Substitutions in a nanobody against a Hymenobacter peptidase M15C domain

The target is a Peptidase M15C domain-containing protein from Hymenobacter.

Target sequence: MPAERAPPVLSAPQKMLQAARLAQAVPALAAGYVRALGRWQGDPVLRLVGRPIITECYRSAKRQDELYAQGRTAPGPIVTYKRGGESNHNVLPSVALDVAFLLPSGEVSWSGLLLSKFARLVKAADARVHWGGDWPGFKDRPHFELVR

Starting nanobody (numbered sequentially, as is the target): QVQLVESGGGVVQPGRSLRLSCAASGSVSSINQMGWYRQAPGKQRELVASIDLKSGSTNYADSVKGRFTISRDNSKNTMYLQMNSLKPEDTAVYYCYAWRVSWDFLFTRLNKTYWGQGTQVTVSS

Predicted starting complex, target first:
């Protein structure tokens, strides 16, 4: 018998951290995310597949340099081509945020399919929001940023 | 925890080949990437090759491209570095590494790198 899936649920501490991360973003970006999240959670199919979560919003210049080193001077895959101070994450309030998904299993996922579906909702919510998955060169599918 | 054991280093003449092995044990299912760094005397450690364990994507330093091949045998949790056309400048201690990402309860990224003990490769006439 197939098991009925239920939407992933955040605990109270997890909800508090999501709100805290969202509060780091410029108001227009935060509003775009919230509207897209509402559309996702209102969708009878998408809400069962996963729950969008913010994994990072503001990121210090030092943290950015550590990420830049990854896949170069430090182990791990290359995840950015921006040094400290060069990323829209590196200012507060932040002009960027990163998204992943909490799955029904409790795992965190960076599914390109889920990210592209959420990106469609975010861009519909505010056309000034750009998705890193649309970049012509190095793609950064978790990444969303507000452009002028 | 992950433990890494390297083998296959040695002394060879220029133009010859060596194959390095790196056997991983412990919590190996959590590893996202493996690869090799090398460090020559008086130089900084540099990336030689890496392989993403999910996608199979490989990456190579320009200095070894076309001569070295990284591969894996998932059934044995072993990674290999085939080193062909060896040159004196390839002389170094070669270190296997394993890299993983995990997430805490609050979805904060945690990265961890595990290193092998190193194996000496010497290319001399």
């Amino acid at each position: 018998m197939p098991a009925e899936r239920a939407p992933p649920v955040l605990s109270a501490p997890q909800k508090m951290l999501q709100a805290a991360r969202l509060a780091q973003a410029v108001p227009a970006l935060a509003a775009g995310y919230v509207r897209a999240l509402g559309r996702w959670q209102g969708d009878p199919v998408l809400r069962l597949v996963g729950r969008p979560i913010i994994t990072e919003c503001y990121r210090s210049a030092k943290r950015q340099d550590e990420l830049y080193a990854q896949g170069r001077t430090a182990p791990g895959p290359i995840v950015t081509y921006k040094r400290g101070g060069e990323s829209n994450h590196n200012v507060l309030p932040s002009v960027a945020l990163d998204v992943a998904f909490l799955l029904p299993s409790g795992e965190v996922s960076w599914s390109g399919l889920l990210l592209s579906k959420f990106a469609r909702l975010v861009k519909a919510a505010d056309a000034r929001v750009h998705w890193g998955g649309d970049w012509p060169g190095f793609k950064d599918r978790p990444h969303f940023e507000l452009v002028r | 925890q992950v433990q890494l054991v390297e083998s296959g280093g040695g002394v060879v003449q220029p133009g010859r080949s060596l194959r390095l092995s790196c056997a991983a044990s412990g919590s190996v299912s959590s590893i996202n990437q493996m690869g090799w760094y090398r460090q020559a005397p008086g130089k900084q450690r540099e990336l030689v090759a890496s392989i993403d364990l999910k996608s199979g994507s490989t990456n190579y330093a320009d200095s070894v491209k076309g001569r070295f091949t990284i591969s894996r045998d998932n059934s044995k949790n072993t990674m290999y570095l085939q080193m062909n056309s060896l040159k004196p400048e390839d002389t170094a201690v070669y270190y296997c590494y394993a890299w993983r990402v995990s997430w805490d309860f609050l979805f904060t990224r945690l990265n961890k790198t595990y290193w092998g003990q190193g194996t000496q490769v010497t290319v001399s006439s």

All structures and binding effects described here are computed, and none has been measured.

Problem 1. In the binder's CDR3 loop, W99 rests against target Q70, P75, G76 and P77, and W103 against target T55, V108 and W110. What does W99V/W103H do?

Solution. The variant comes out far behind the starting design in the prediction, with no reliable bound arrangement. Losing two broad rings probably removes much of the packing, though their separate shares are unknown.

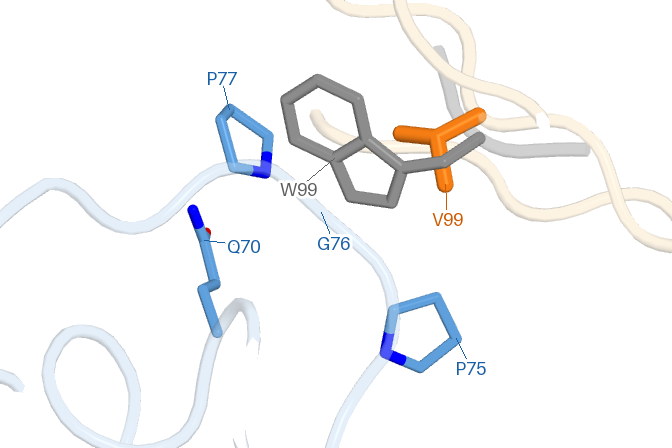
W99V near target Q70, P75, G76 and P77, with the old side chain gray, the new one orange and target residues blue. Here and below, any dashes link polar atoms that lie close in one sampled model; only those that persist from model to model count as bonds in the text.

Problem 2. Also in CDR3, V101 has no steady target contact, while F105 touches target P13 and Q14 and hydrogen-bonds to Q14 through its backbone. How does V101F/F105E fare?

Solution. The pair is expected to help, and both substitutions are carried forward. F101 reaches target W110, and E105 keeps the backbone bond while giving up the packing. Binder R109 now sits near the like charges of target R59 and R63. The added aromatic contact may explain the gain, but neither substitution is tested alone.

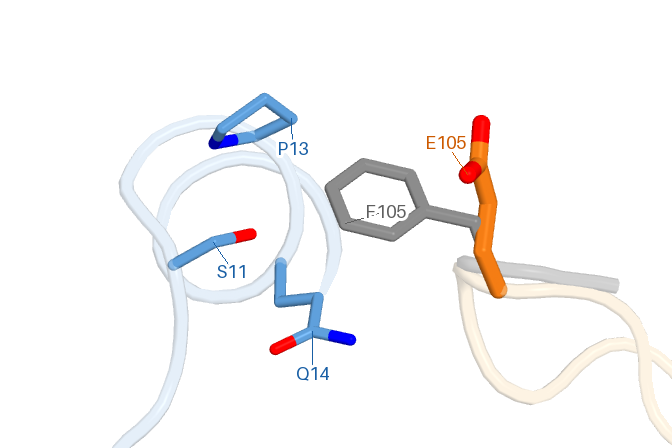
F105E beside target S11, P13 and Q14.

Problem 3. Binder W99 covers target P75 to P77, L106 touches target P13, Q14 and L17, T108 hydrogen-bonds to target R21, and R109 leans on target W110. What follows from W99M/L106Y/T108W/R109I?

Solution. The modelled interaction gets much weaker, and the binder cannot be placed with confidence. Loss of the W99 ring or crowding of the target helix by two new aromatics could be responsible.

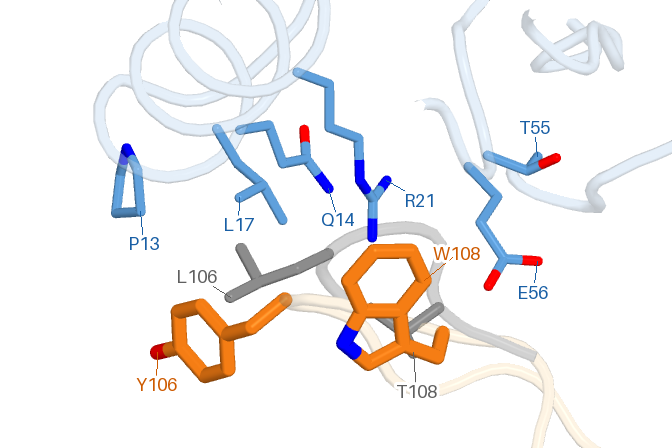
L106Y/T108W laid onto the earlier design's pose, near target P13, Q14, L17 and R21.

Problem 4. Binder I31, in CDR1, makes no steady contact. F107, in CDR3, sits among target L10, Q14, I53, L102 and V108, with a backbone hydrogen bond to target R21. What is the effect of I31L/F107L?

Solution. The prediction is essentially unchanged, and neither substitution is kept. L31 still has no steady partner, and L107 touches target Q14, I53 and L102. Binder L106 loses target Q14, L17 and R21, while framework Y37 gains a hydrogen bond to the target R72 backbone. Leucine seems an adequate occupant of this largely hydrophobic patch.

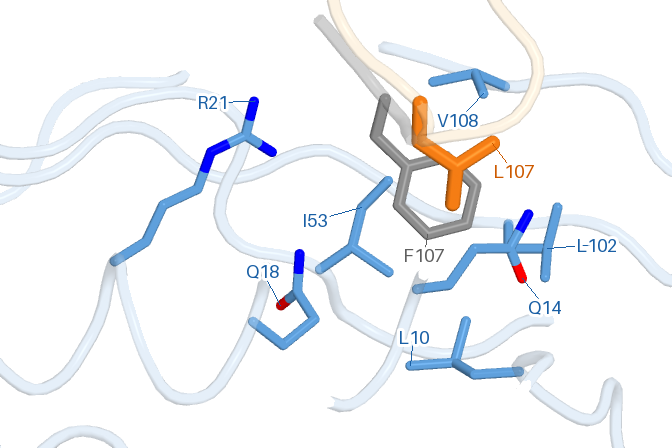
F107L among target L10, Q14, I53, L102 and V108.

Problem 5. Binder W99 lies against target Q70 and P75 to P77, and T108 hydrogen-bonds to R21 on the target helix. How does W99Y/T108E compare with the best design so far?

Solution. It is far inferior by the score. Y99 keeps target P75 to P77 and hydrogen-bonds to Q70, while E108 touches target L17 and forms a salt bridge with R21. Binder L106, however, loses both L17 and R21. The new polar contacts may not repay the smaller ring and the cost of stripping water from a charge.

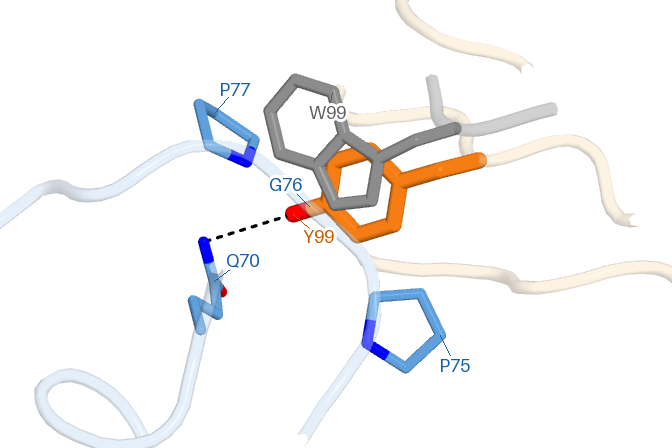
W99Y against target Q70, P75, G76 and P77.

Problem 6. Binder Y97, W99 and T113 all touch target P75, and the E105 backbone bonds to target Q14. What happens with Y97W/W99F/E105L/T113D?

Solution. These substitutions are expected to hurt greatly, and no dependable complex emerges. Resizing two rings and adding a charge around one nonpolar proline plausibly spoils the fit, although no single substitution can be blamed.

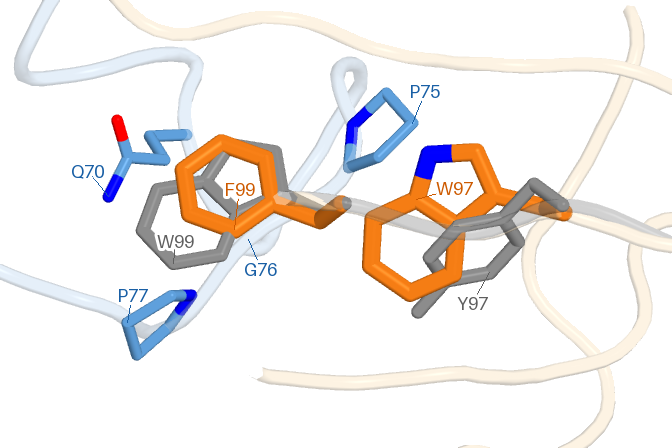
Y97W/W99F laid onto the earlier design's pose, with target Q70, P75, G76 and P77.

Problem 7. In CDR1, Q33 hydrogen-bonds to the target G76 backbone. Binder F107 occupies the hydrophobic patch, R109 touches target W110, and T113 touches target P75. Where does Q33H/F107W/R109S/T113N land?

Solution. It lands far behind in the prediction, with a placement too uncertain to read contacts from. Histidine may fail to reproduce the glutamine's bond, or tryptophan may be too bulky for the patch.

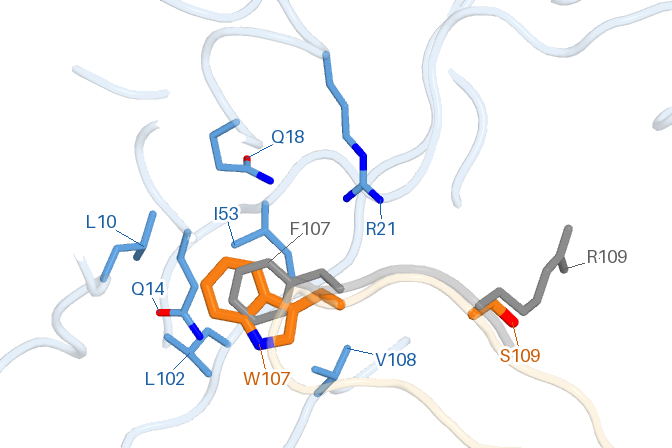
F107W/R109S, with target L10, Q14, I53, L102 and V108.

Problem 8. Binder E105 bonds to target Q14 through its backbone, and F107 contacts target L10, Q14, I53, L102 and V108. What does E105D/F107R change?

Solution. The modelled interaction becomes much weaker. D105 retains the backbone bond. R107 keeps target L102 and V108 and hydrogen-bonds to the target G106 backbone, but leaves the rest of the patch, and binder L106 loses target L17 and R21. A charge among hydrophobic side chains is the likelier culprit.

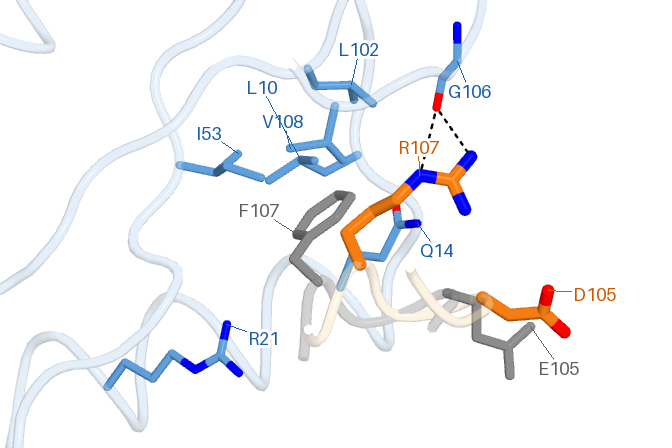
E105D/F107R near target Q14, I53, L102, G106 and V108.

Problem 9. Binder W99 covers the target loop at P75 to P77, and F107 the patch around target I53 and L102. How does W99Q/F107M perform?

Solution. By the score it is far inferior, and the model settles on no trustworthy pose. Both substitutions trade a rigid ring for a flexible chain, which probably packs less well and costs more to hold still.

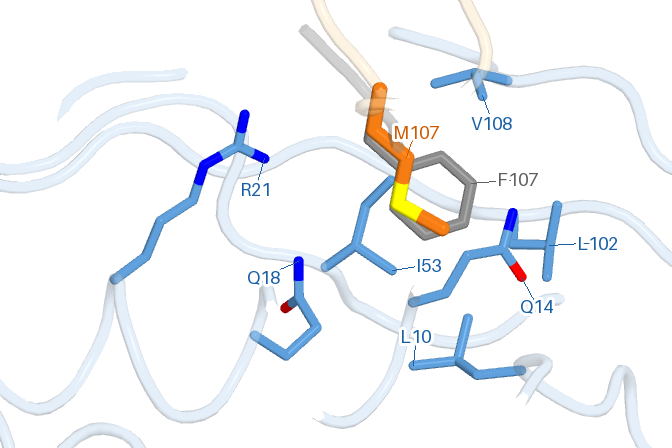
F107M among target L10, Q14, I53, L102 and V108.

Problem 10. Binder Y97 and W99 meet the target loop around P75, F101 touches target W110, and W103 touches target T55, V108 and W110. What comes of Y97Q/W99S/F101L/W103V?

Solution. The variant falls far behind in the prediction. Q97 still touches target P75, S99 hydrogen-bonds to the target G76 backbone, L101 keeps target W110, and V103 loses target T55. Binder N32 and Q33 pick up target P77. Many contacts survive, but the smaller side chains probably bury much less surface than the aromatics.

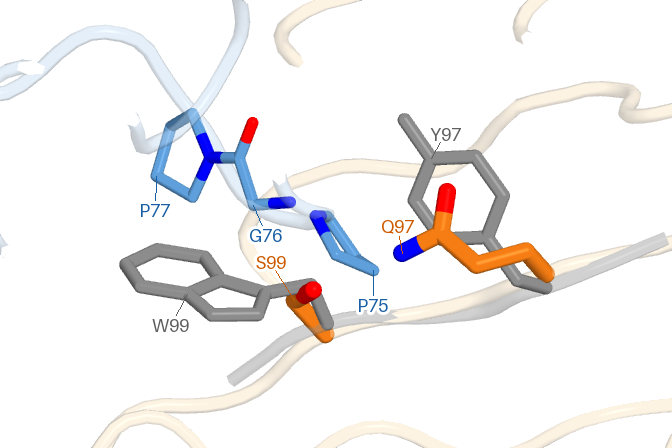
Y97Q/W99S at target P75, G76 and P77, with the old binder laid onto the new pose.

Problem 11. Binder F101, W103 and R109 all touch target W110, W103 also reaches target T55 and V108, and F107 fills the hydrophobic patch. What is predicted for F101P/W103F/F107L/R109P?

Solution. The set is expected to hurt. P101 only grazes target W110, F103 loses target T55, and P109 now touches T55. L107 contacts target Q14, I53 and L102, while binder L106 loses target Q14 and R21. Since F107L is tolerated in variant 4, the cost probably lies elsewhere, perhaps in the reduced aromatic cover of target W110.

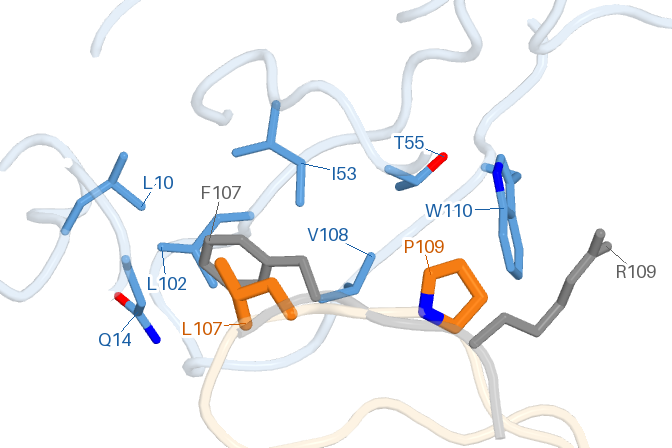
F107L/R109P near target Q14, I53, T55, L102 and W110.

Problem 12. Binder F101 rests on target W110, E105 bonds to target Q14, F107 sits in the hydrophobic patch, and T113 touches target P75. How does F101I/E105K/F107W/T113I turn out?

Solution. The modelled interaction is much weaker. I101 and K105 have no steady partners, and binder L106 loses target P13 and Q14. I113 keeps target P75, while W107 covers the patch and adds target Q18 but lacks the backbone bond to R21. The larger ring may displace its neighbours, though the other substitutions could contribute.

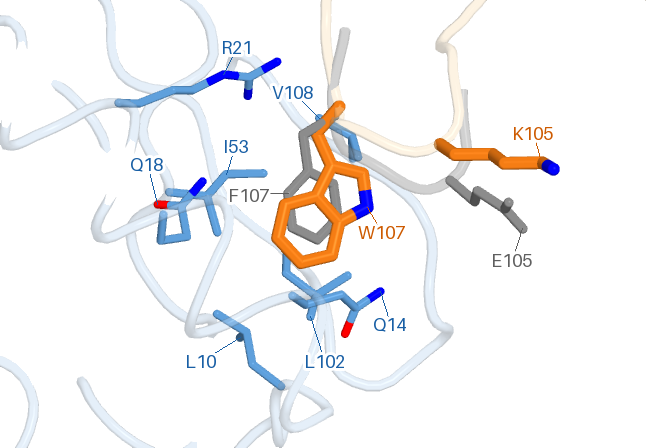
E105K/F107W near target L10, Q14, Q18, I53 and L102.

Problem 13. Binder Y97 touches target P75, F107 occupies the patch, R109 lies near target R59 and R63, and N111 just brushes target Q70. What does Y97G/F107I/R109L/N111L do?

Solution. It comes out far behind in the prediction, without a credible bound geometry. Glycine removes a ring from beside target P75 and may loosen the base of CDR3, which could outweigh any relief of charge repulsion.

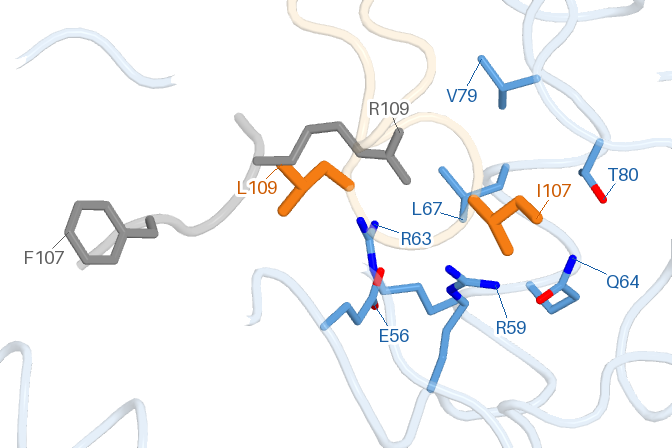
F107I/R109L laid onto the earlier design's pose, with target E56, R59, R63, Q64 and L67.

Problem 14. Binder F101 lies against target W110, and F107 against target L10, Q14, I53, L102 and V108. What is the result of F101W/F107H?

Solution. The pair is expected to hurt badly. W101 moves from target W110 to V79, and binder W103 trades target T55 for target E107. H107 hydrogen-bonds to target Q14 but loses L10 and R21. A polar ring probably suits the patch poorly, and the shift at binder position 101 may add to the cost.

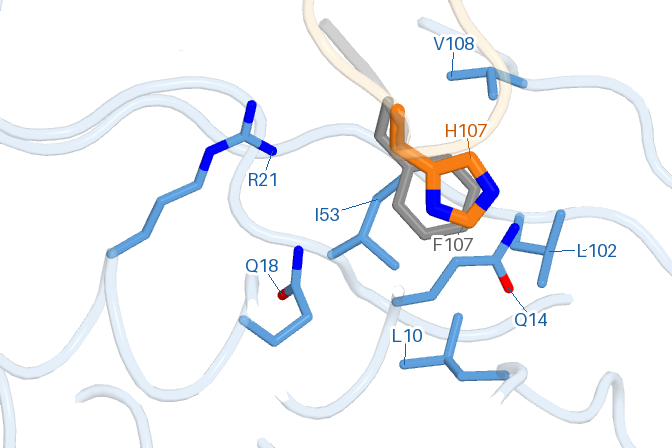
F107H among target L10, Q14, I53, L102 and V108.

Problem 15. Binder F107 fills the patch, and R109 touches target W110 close to target R59 and R63. Binder L110 has no steady contact, and N111 scarcely reaches target Q70. How does F107L/R109P/L110T/N111T fare?

Solution. The modelled interaction gets stronger, and this becomes the best design so far. L107 contacts target Q14, I53, L102 and V108, P109 grazes target T55, and neither threonine has a steady partner. As in variant 4, binder Y37 gains a bond to the target R72 backbone and L106 loses target Q14 and R21. Proline may help by removing repulsion and stiffening the loop. It is not isolated, however, and variants 3, 7, 11 and 13 show that replacing R109 does not guarantee a gain.

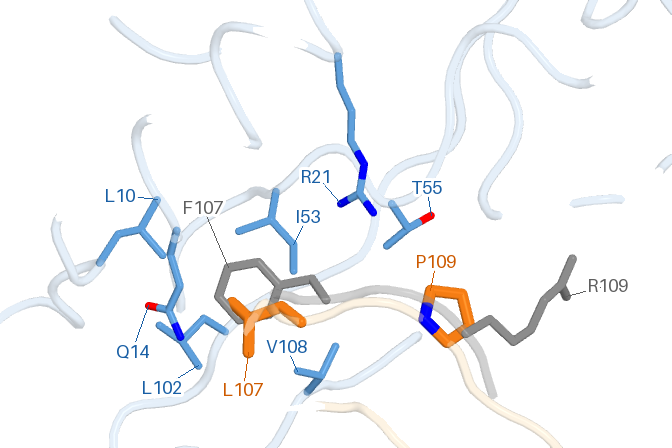
F107L/R109P near target Q14, I53, T55, L102 and V108.

Problem 16. Binder Q33 bonds to target G76, F101 touches target W110, E105 bonds to target Q14, and L106 rests on target P13 and L17. What follows from Q33N/F101L/E105S/L106Y?

Solution. The variant is far inferior by the score, and its position on the target is uncertain. Asparagine may be too short to reach target G76, or tyrosine too large beside the helix, but there are no dependable contacts to decide between them.

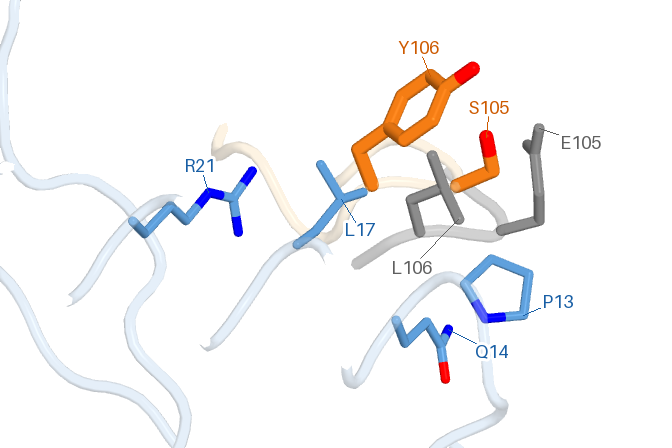
E105S/L106Y beside target P13, Q14, L17 and R21.

The best design overall is variant 15, which carries V101F/F105E/F107L/R109P/L110T/N111T and comes out far ahead of the start, with a confidently predicted interface.

Final sequence: QVQLVESGGGVVQPGRSLRLSCAASGSVSSINQMGWYRQAPGKQRELVASIDLKSGSTNYADSVKGRFTISRDNSKNTMYLQMNSLKPEDTAVYYCYAWRFSWDELLTPTTKTYWGQGTQVTVSS

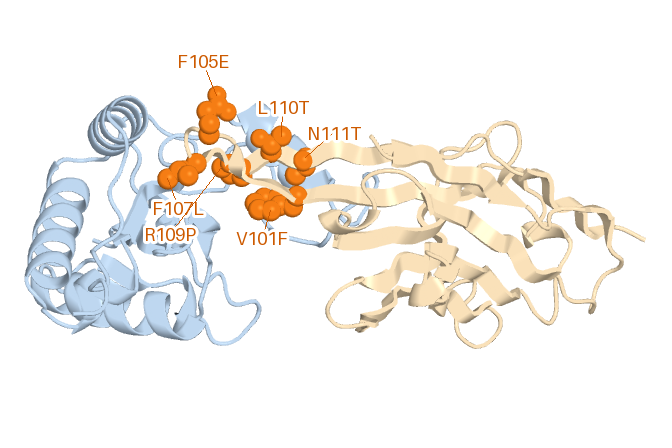
The final complex, with the target pale blue, the binder pale orange and side chains that differ from the start as orange spheres.

The predictions favor a binder that surrounds target P75 with Y37, Y97, W99, T113 and W115, while Q33 and Y37 hydrogen-bond to the backbone of that target loop. Tryptophan at binder position 99 looks worth keeping: every variant that replaces it falls far behind, although always with other substitutions present. Around target W110, the favored binder side chains are the aromatics F101 and W103.

At the patch formed by target I53, L102 and V108, the predictions favor leucine or phenylalanine at binder position 107. Variants with charged, polar or bulkier residues there do poorly, as do the combinations containing methionine or isoleucine. Along the target helix, the favored pattern is a backbone bond from binder position 105 to Q14, leucine at 106 against P13 and L17, and threonine at 108 bonded to R21. Positive charge at binder position 109, near target R59 and R63, may be worth avoiding, and so may trading broad nonpolar packing for a new hydrogen bond or salt bridge.